Interviewer: What is the target, and where does the binder sit?

Designer: It is a transcriptional repressor from Bacillota. A 63-residue minibinder pairs with an exposed strand and covers neighbouring loops. All structures and binding outcomes here are computed, not measured.

Interviewer: The target sequence is: MVSQNLAAVLSAHGVRPTQQRIAVYDYLLTHHTHPSADTIYNALSKKYPVFSRTTIYNSLNTLVQARLIRTVNISPEEQRFDGNVCDHGHFRCAACGEIFDFAVDPAVLHSLCPAGFQGEQGDLFFTGYCPQCLSLSCEETAG

The starting binder is: QNYDYFVSFKVRFKGKRYLLFIYVFRDKNGKEKRLYKIYSDDGKRLLKEFYAEDDKGLALALQ

Structure prediction before any mutation:
């Protein structure tokens, strides 16, 4: 059922729906954790031991090029992936490290792209403390 | 390096693609400052890094 629907989605975007491409796409649609390529590989290799790191990385690149998924560029060294291809904001908690999505008006985000440059993808990032970590720090008195 | 927020863009300029980071912060006088980091498209190679108050120098940095 789900695999049939995902194969049709891949085909509609010009992507041949191989088992590894469907598995990677399905993982990102069902896990909103902004995983790295290694995280995806480690999760999928448990179910599909034949999948190599190279196969997973190539599948991710194919899906990004087809605009079925997008990258989340936290830093040059830390590339993550997101099944939500709409531009939106990300908030990283400095205490727990969790990344939260938030909505950003696309026009506002686009206005932040430097003039003369053609923006193809944008991200807005904040760093701070999430509500859970703030409630824990509220238990620490002035110190 | 403390910043208030940053934006990143995958951009095209003069036919080439880049990964651009713009870190926005305030200096000791409360004046808004920016740190620009320009990487190759794959993010593996830092091409330019500089502080500025606005985007005006960005195109020159990529000449």

Below, numbers up to 63 denote binder residues, and higher numbers target residues. What about phenylalanine 6 to leucine, valine 7 to tyrosine and leucine 58 to tyrosine?

Designer: Phe6 touches Ile74 and Phe125; Val7, Leu112 and Leu124; Leu58, Pro114 and Phe117. The mutant is predicted to bind more weakly than the start, which remains the incumbent, our best so far. Leu6 misses Ile74, and Asp55 leaves Pro114. The bulky tyrosines may fit these hydrophobic patches poorly.

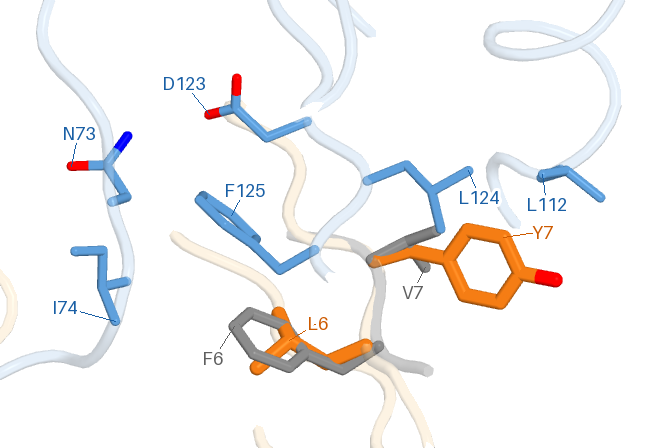
Phenylalanine 6 to leucine and valine 7 to tyrosine near Phe125 and Leu112, with old side chains gray, new orange and target residues blue. In every panel, a dashed line is a polar contact in that particular model; some don't hold up in repeat predictions, and the text doesn't count them.

Interviewer: Phenylalanine 6 to tyrosine, phenylalanine 9 to glutamine, lysine 10 to tyrosine and tyrosine 39 to lysine?

Designer: Phe9 contacts Leu112, Cys113 and Gly122, Lys10 pairs backbones with Glu120 and Gln121, and Tyr39 meets Pro76. Predicted binding is weaker. Gln9 keeps only Cys113, and Lys39 and Phe21 lose Pro76, suggesting lost hydrophobic packing is responsible.

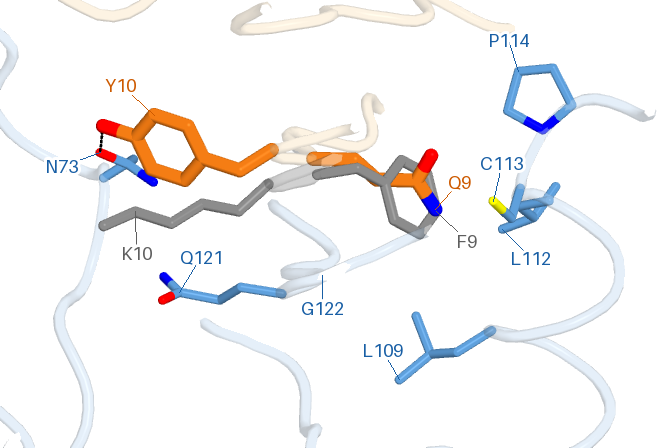
Lysine 10 to tyrosine and phenylalanine 9 to glutamine near Gln121 and Cys113.

Interviewer: Leucine 20 to tyrosine, phenylalanine 21 to histidine and tyrosine 39 to isoleucine?

Designer: Leu20 covers Pro114; Phe21 covers Asn73, Ser75 and, with Tyr39, Pro76. This mutant is predicted to bind far more weakly. No reliable placement emerges, so contacts cannot explain why.

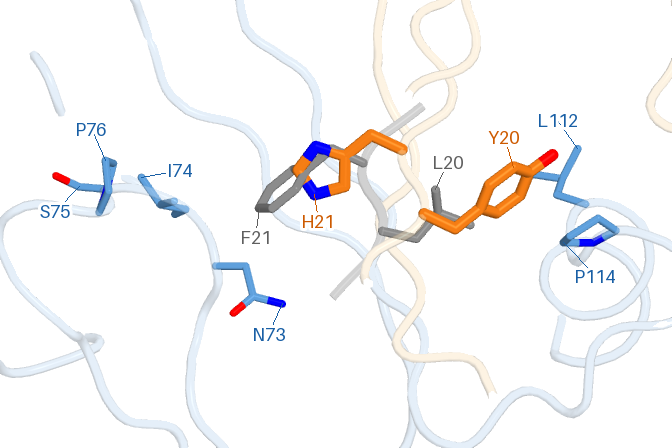
Phenylalanine 21 to histidine and leucine 20 to tyrosine near Pro76 and Pro114.

Interviewer: Serine 8 to threonine and arginine 17 to lysine?

Designer: Ser8 pairs backbones with Asp123, and Arg17 salt-bridges Glu120. Predicted binding is about unchanged. Thr8 reaches Phe125 while Lys17 only grazes Glu120; the effects may be small or may cancel.

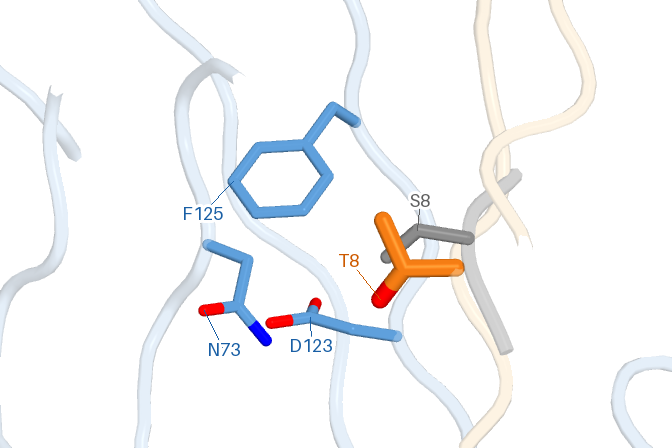
Serine 8 to threonine near Asp123 and Phe125.

Interviewer: Serine 8 to asparagine, lysine 10 to leucine, tyrosine 39 to lysine and aspartate 55 to tyrosine?

Designer: The first two pair with the target strand; the others touch Pro76 and Pro114. The mutant is predicted to bind more weakly. Pairing survives, but packing fades at both prolines, the likely cost.

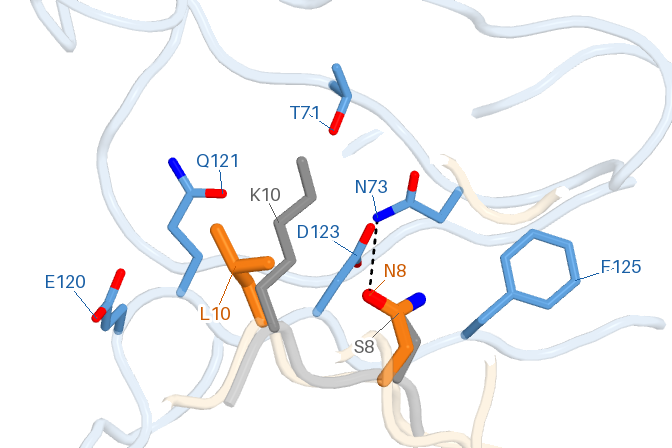
Lysine 10 to leucine and serine 8 to asparagine near Gln121 and Asp123.

Interviewer: Phenylalanine 6 to valine and tyrosine 39 to methionine?

Designer: These contact Ile74, Phe125 and Pro76. Predicted binding holds level. Val6 retains Phe125 and Met39 retains Pro76, so neither ring seems essential.

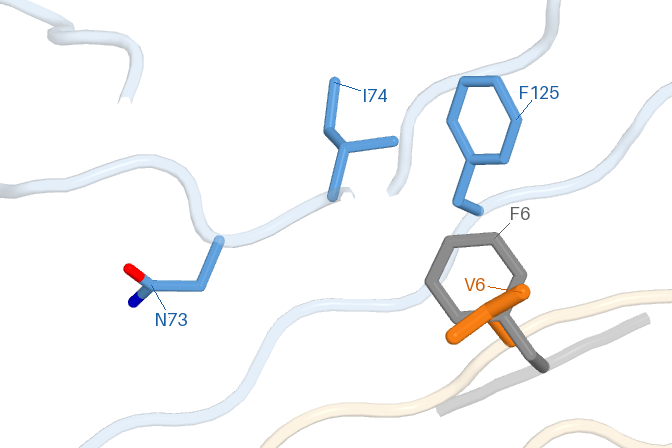
Phenylalanine 6 to valine near Ile74 and Phe125.

Interviewer: Phenylalanine 6 to tyrosine, valine 7 to alanine and serine 8 to threonine?

Designer: This stretch lies along Asp123 to Phe125. Binding is predicted to stay similar. Ala7 scarcely reaches the target leucines, perhaps offset by Tyr6 hydrogen-bonding to Ile74's backbone and Thr8 touching Phe125.

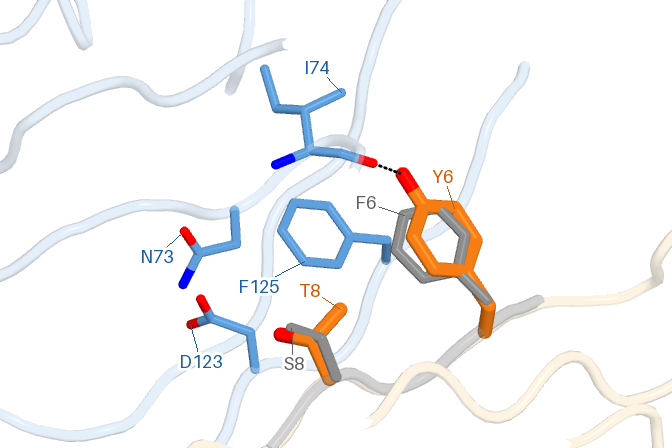
Phenylalanine 6 to tyrosine and serine 8 to threonine near Ile74 and Phe125.

Interviewer: Serine 8 to threonine and lysine 10 to tyrosine?

Designer: Both originals contribute backbone hydrogen bonds. This mutant is predicted to bind more tightly and becomes the incumbent. Tyr10 rests against Gln121 and hydrogen-bonds to Thr71 and Asn73. A hydroxyl-tipped ring plausibly suits that polar patch, though Thr8 may contribute.

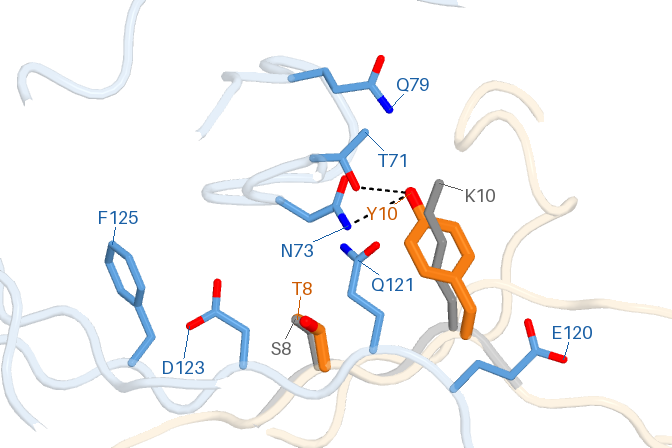
Lysine 10 to tyrosine and serine 8 to threonine near Thr71, Asn73 and Asp123.

Interviewer: Tyrosine 10 to leucine, glycine 43 to phenylalanine, leucine 58 to isoleucine and leucine 62 to arginine?

Designer: Tyr10 holds that patch, Gly43 grazes Pro76, and both leucines cover Phe117. Predicted binding weakens. Phe43 gains packing around Pro76, but losing the tyrosine's side-chain bonds and both leucine contacts with Phe117 probably outweighs it.

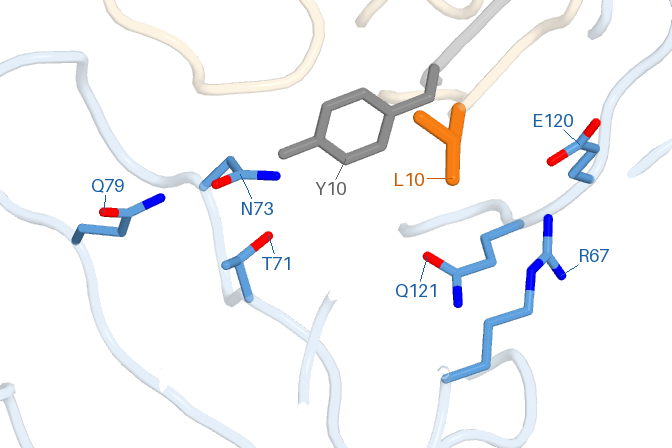
Tyrosine 10 to leucine near Thr71 and Asn73.

Interviewer: Alanine 52 to glycine and glycine 57 to alanine?

Designer: Neither steadily touches the target. Predicted binding is much the same, presumably because their replacements also stay clear.

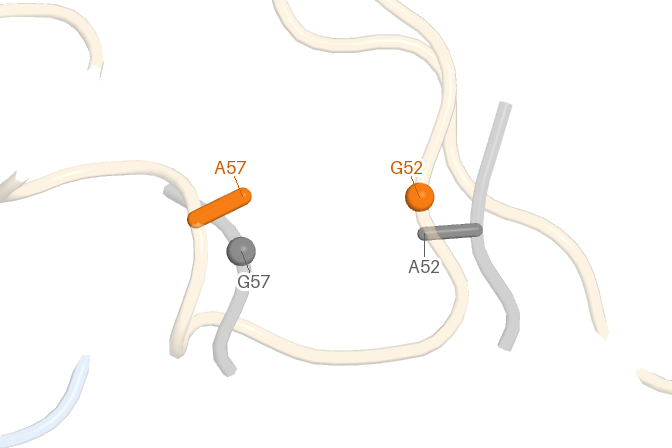
Alanine 52 to glycine and glycine 57 to alanine, with no target residue nearby.

Interviewer: Tyrosine 3 to glutamine, phenylalanine 6 to tyrosine and leucine 62 to glutamine?

Designer: Tyr3 brushes Thr127, Phe6 meets Ile74 and Phe125, and Leu62 covers Phe117. The mutant is predicted to bind far more weakly. Gln3 reaches Phe126 and Tyr6 keeps its neighbours, but Gln62 abandons Phe117, Val7 loses Leu124 and Arg17 loses its salt bridge. Putting a polar residue beside Phe117 is one plausible cause.

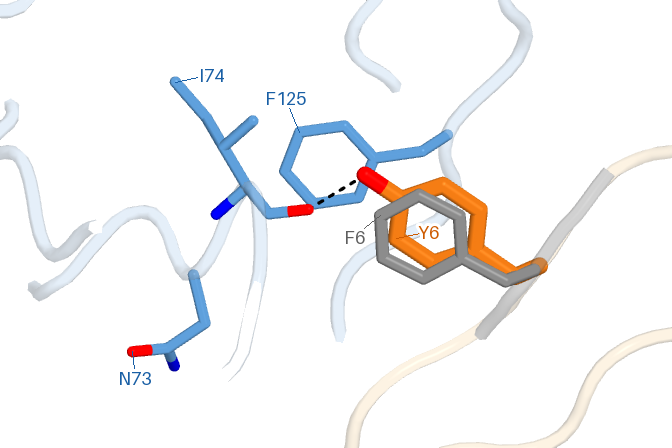
Phenylalanine 6 to tyrosine near Ile74 and Phe125.

Interviewer: Glutamine 1 to serine, tyrosine 39 to methionine and glycine 43 to arginine?

Designer: Gln1 has no lasting contact; Tyr39 meets Pro76, which Gly43 skims. Predicted binding is tighter, so all three substitutions carry forward. Met39 keeps Pro76, while Arg43 hydrogen-bonds to that proline's backbone and lies against Gln79. Its long reach probably helps.

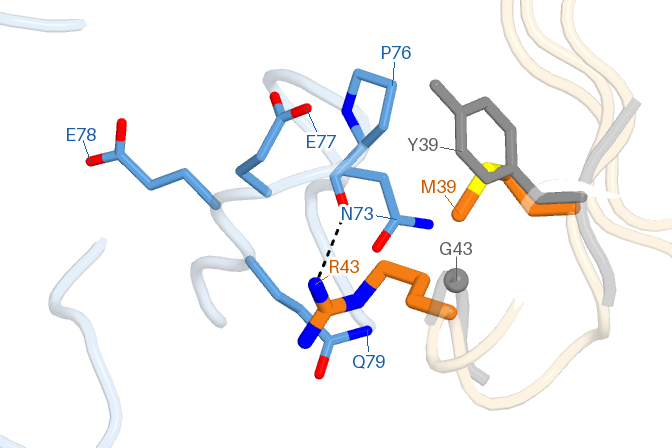
Glycine 43 to arginine and tyrosine 39 to methionine near Pro76 and Gln79.

Interviewer: Tyrosine 10 to lysine and leucine 58 to isoleucine?

Designer: Tyr10 bonds to Thr71 and Asn73; Leu58 spans Pro114 and Phe117. The mutant is predicted to bind more weakly. Lys10 loses Asn73 and Ile58 loses Pro114, and either could matter.

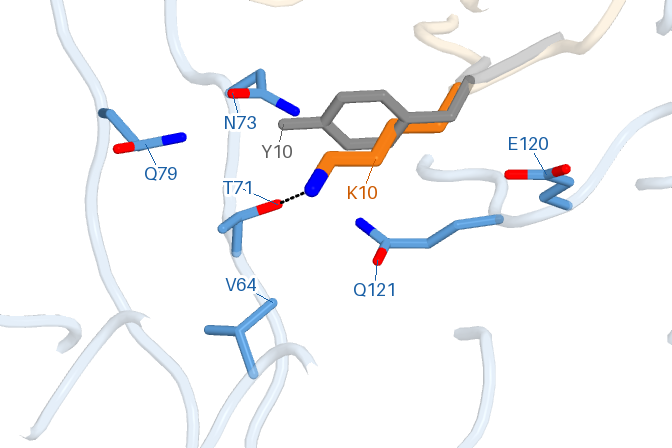
Tyrosine 10 to lysine near Thr71 and Asn73.

Interviewer: Phenylalanine 6 to leucine, phenylalanine 13 to arginine and alanine 59 to serine?

Designer: Phe6 meets Ile74 and Phe125; Phe13 and, faintly, Ala59 touch Phe117. Predicted binding hardly moves. Leu6 keeps Phe125 and Arg13 keeps Phe117, perhaps through its hydrocarbon stem.

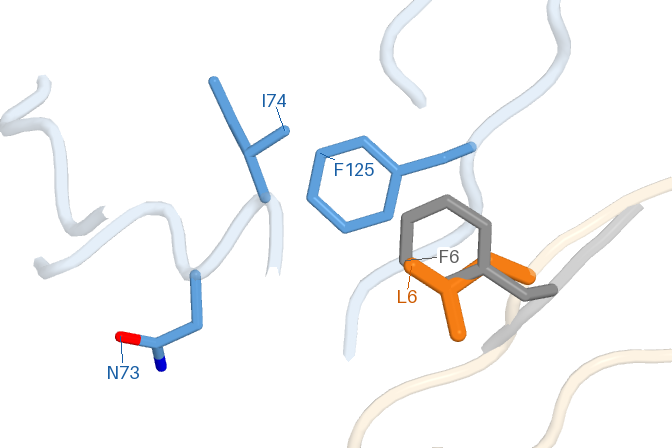
Phenylalanine 6 to leucine near Ile74 and Phe125.

Interviewer: Threonine 8 to phenylalanine, methionine 39 to tyrosine, leucine 58 to valine and leucine 62 to isoleucine?

Designer: Thr8 touches Phe125, Met39 Pro76, and both leucines Phe117. This mutant is predicted to bind more weakly. Phe8 packs against Asn73 and Asp123 instead, while the other replacements keep their partners. Leu19 loses Asn73, Val7 loses Leu124 and Arg17 its salt bridge, so the large ring may disturb its neighbours.

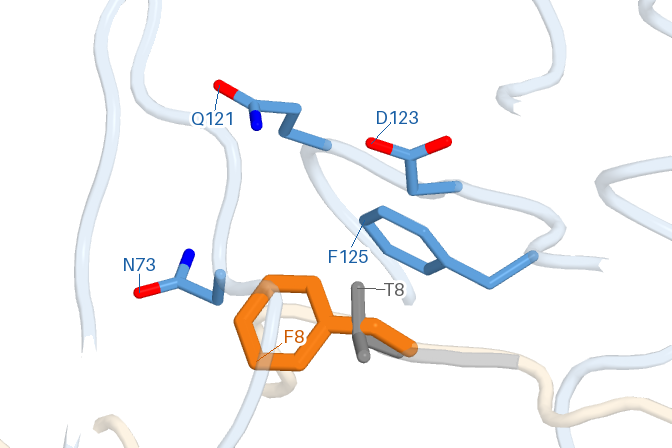
Threonine 8 to phenylalanine near Asn73 and Asp123.

Interviewer: Arginine 12 to glycine, leucine 20 to valine, phenylalanine 21 to isoleucine and tyrosine 23 to isoleucine?

Designer: Arg12 pairs backbones with Gln118 and salt-bridges Glu120. Leu20 meets Pro114; Phe21 and, lightly, Tyr23 meet Ser75 and Pro76. Predicted binding is weaker. All those contacts vanish, probably because smaller side chains fall short and glycine loosens the strand.

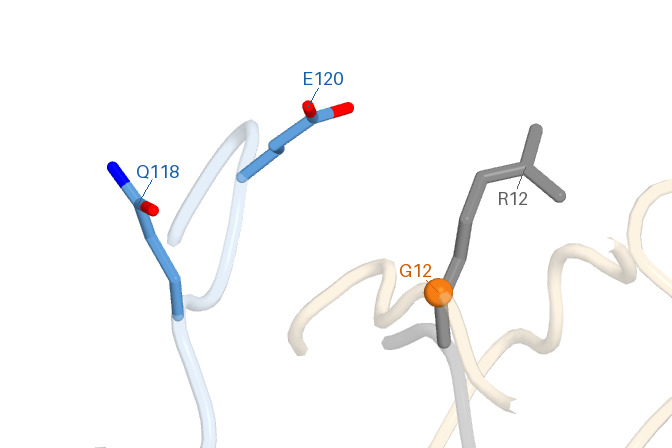
Arginine 12 to glycine near Gln118 and Glu120.

Interviewer: Arginine 17 to lysine, isoleucine 38 to valine, methionine 39 to tyrosine and leucine 46 to lysine?

Designer: Arg17 salt-bridges Glu120 and Met39 touches Pro76; the others lack steady contacts. The mutant is predicted to bind more tightly and becomes the incumbent. Tyr39 keeps Pro76, Lys17 merely grazes Glu120, and Val38 and Lys46 stay clear, so contacts do not explain the gain.

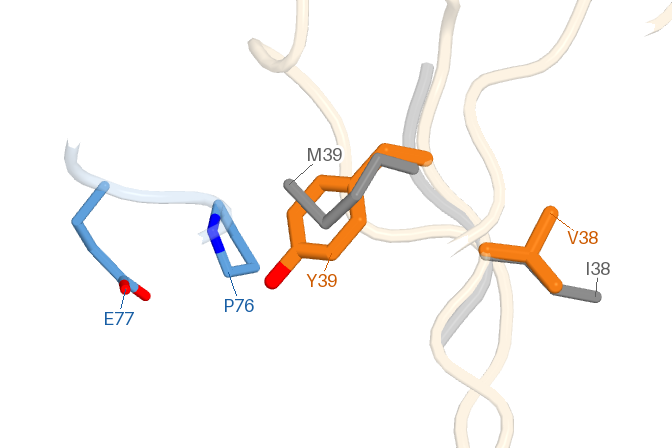
Methionine 39 to tyrosine and isoleucine 38 to valine near Pro76 and Glu77.

Interviewer: Tyrosine 3 to threonine, phenylalanine 9 to tyrosine, arginine 12 to histidine and phenylalanine 21 to valine?

Designer: Tyr3 hydrogen-bonds to Thr127, Phe9 nestles among Leu109, Leu112 and Cys113, Arg12 holds Gln118 and Glu120, and Phe21 covers Asn73, Ser75 and Pro76. Predicted binding weakens. Tyr9 adds hydrogen bonds to the target backbone, but the other three positions largely let go, which likely costs more.

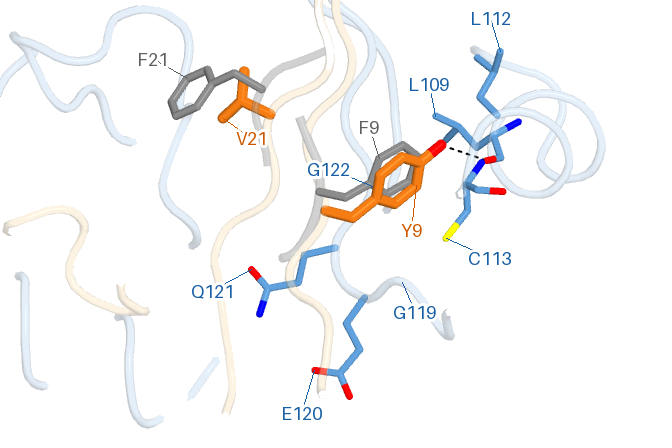
Phenylalanine 9 to tyrosine and phenylalanine 21 to valine, with Leu109, Leu112 and Cys113.

Interviewer: Which design is best overall?

Designer: The incumbent, predicted to bind far more tightly than the start. It carries Ser1, Thr8, Tyr10, Lys17, Val38, Arg43 and Lys46, with Tyr39 restored: SNYDYFVTFYVRFKGKKYLLFIYVFRDKNGKEKRLYKVYSDDRKRKLKEFYAEDDKGLALALQ

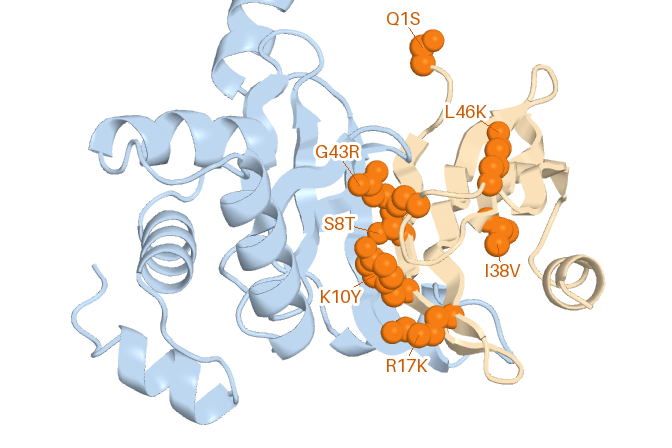
The final complex, target pale blue and binder pale orange, with changed side chains as orange spheres.

Interviewer: What does this target want from a binder?

Designer: The predictions favor a binder strand paired along target Gln118 to Phe125, with hydrophobic Phe9 against Leu112 and Cys113, Tyr10 bonding to Thr71 and Asn73, and Arg12 countering Glu120's charge. They favor Phe21 and tyrosine or methionine at 39 around Pro76, Arg43 reaching Gln79, and leucines at 20, 58 and 62 over the Pro114 and Phe117 loop. Position 6 tolerates several hydrophobic side chains, and position 17 needs no salt bridge.

They disfavor lysine at 39, polar residues at 62, a large ring at 8, replacing Leu58, and shrinking residues 12 or 21. Because the substitutions come in groups, each preference remains an inference.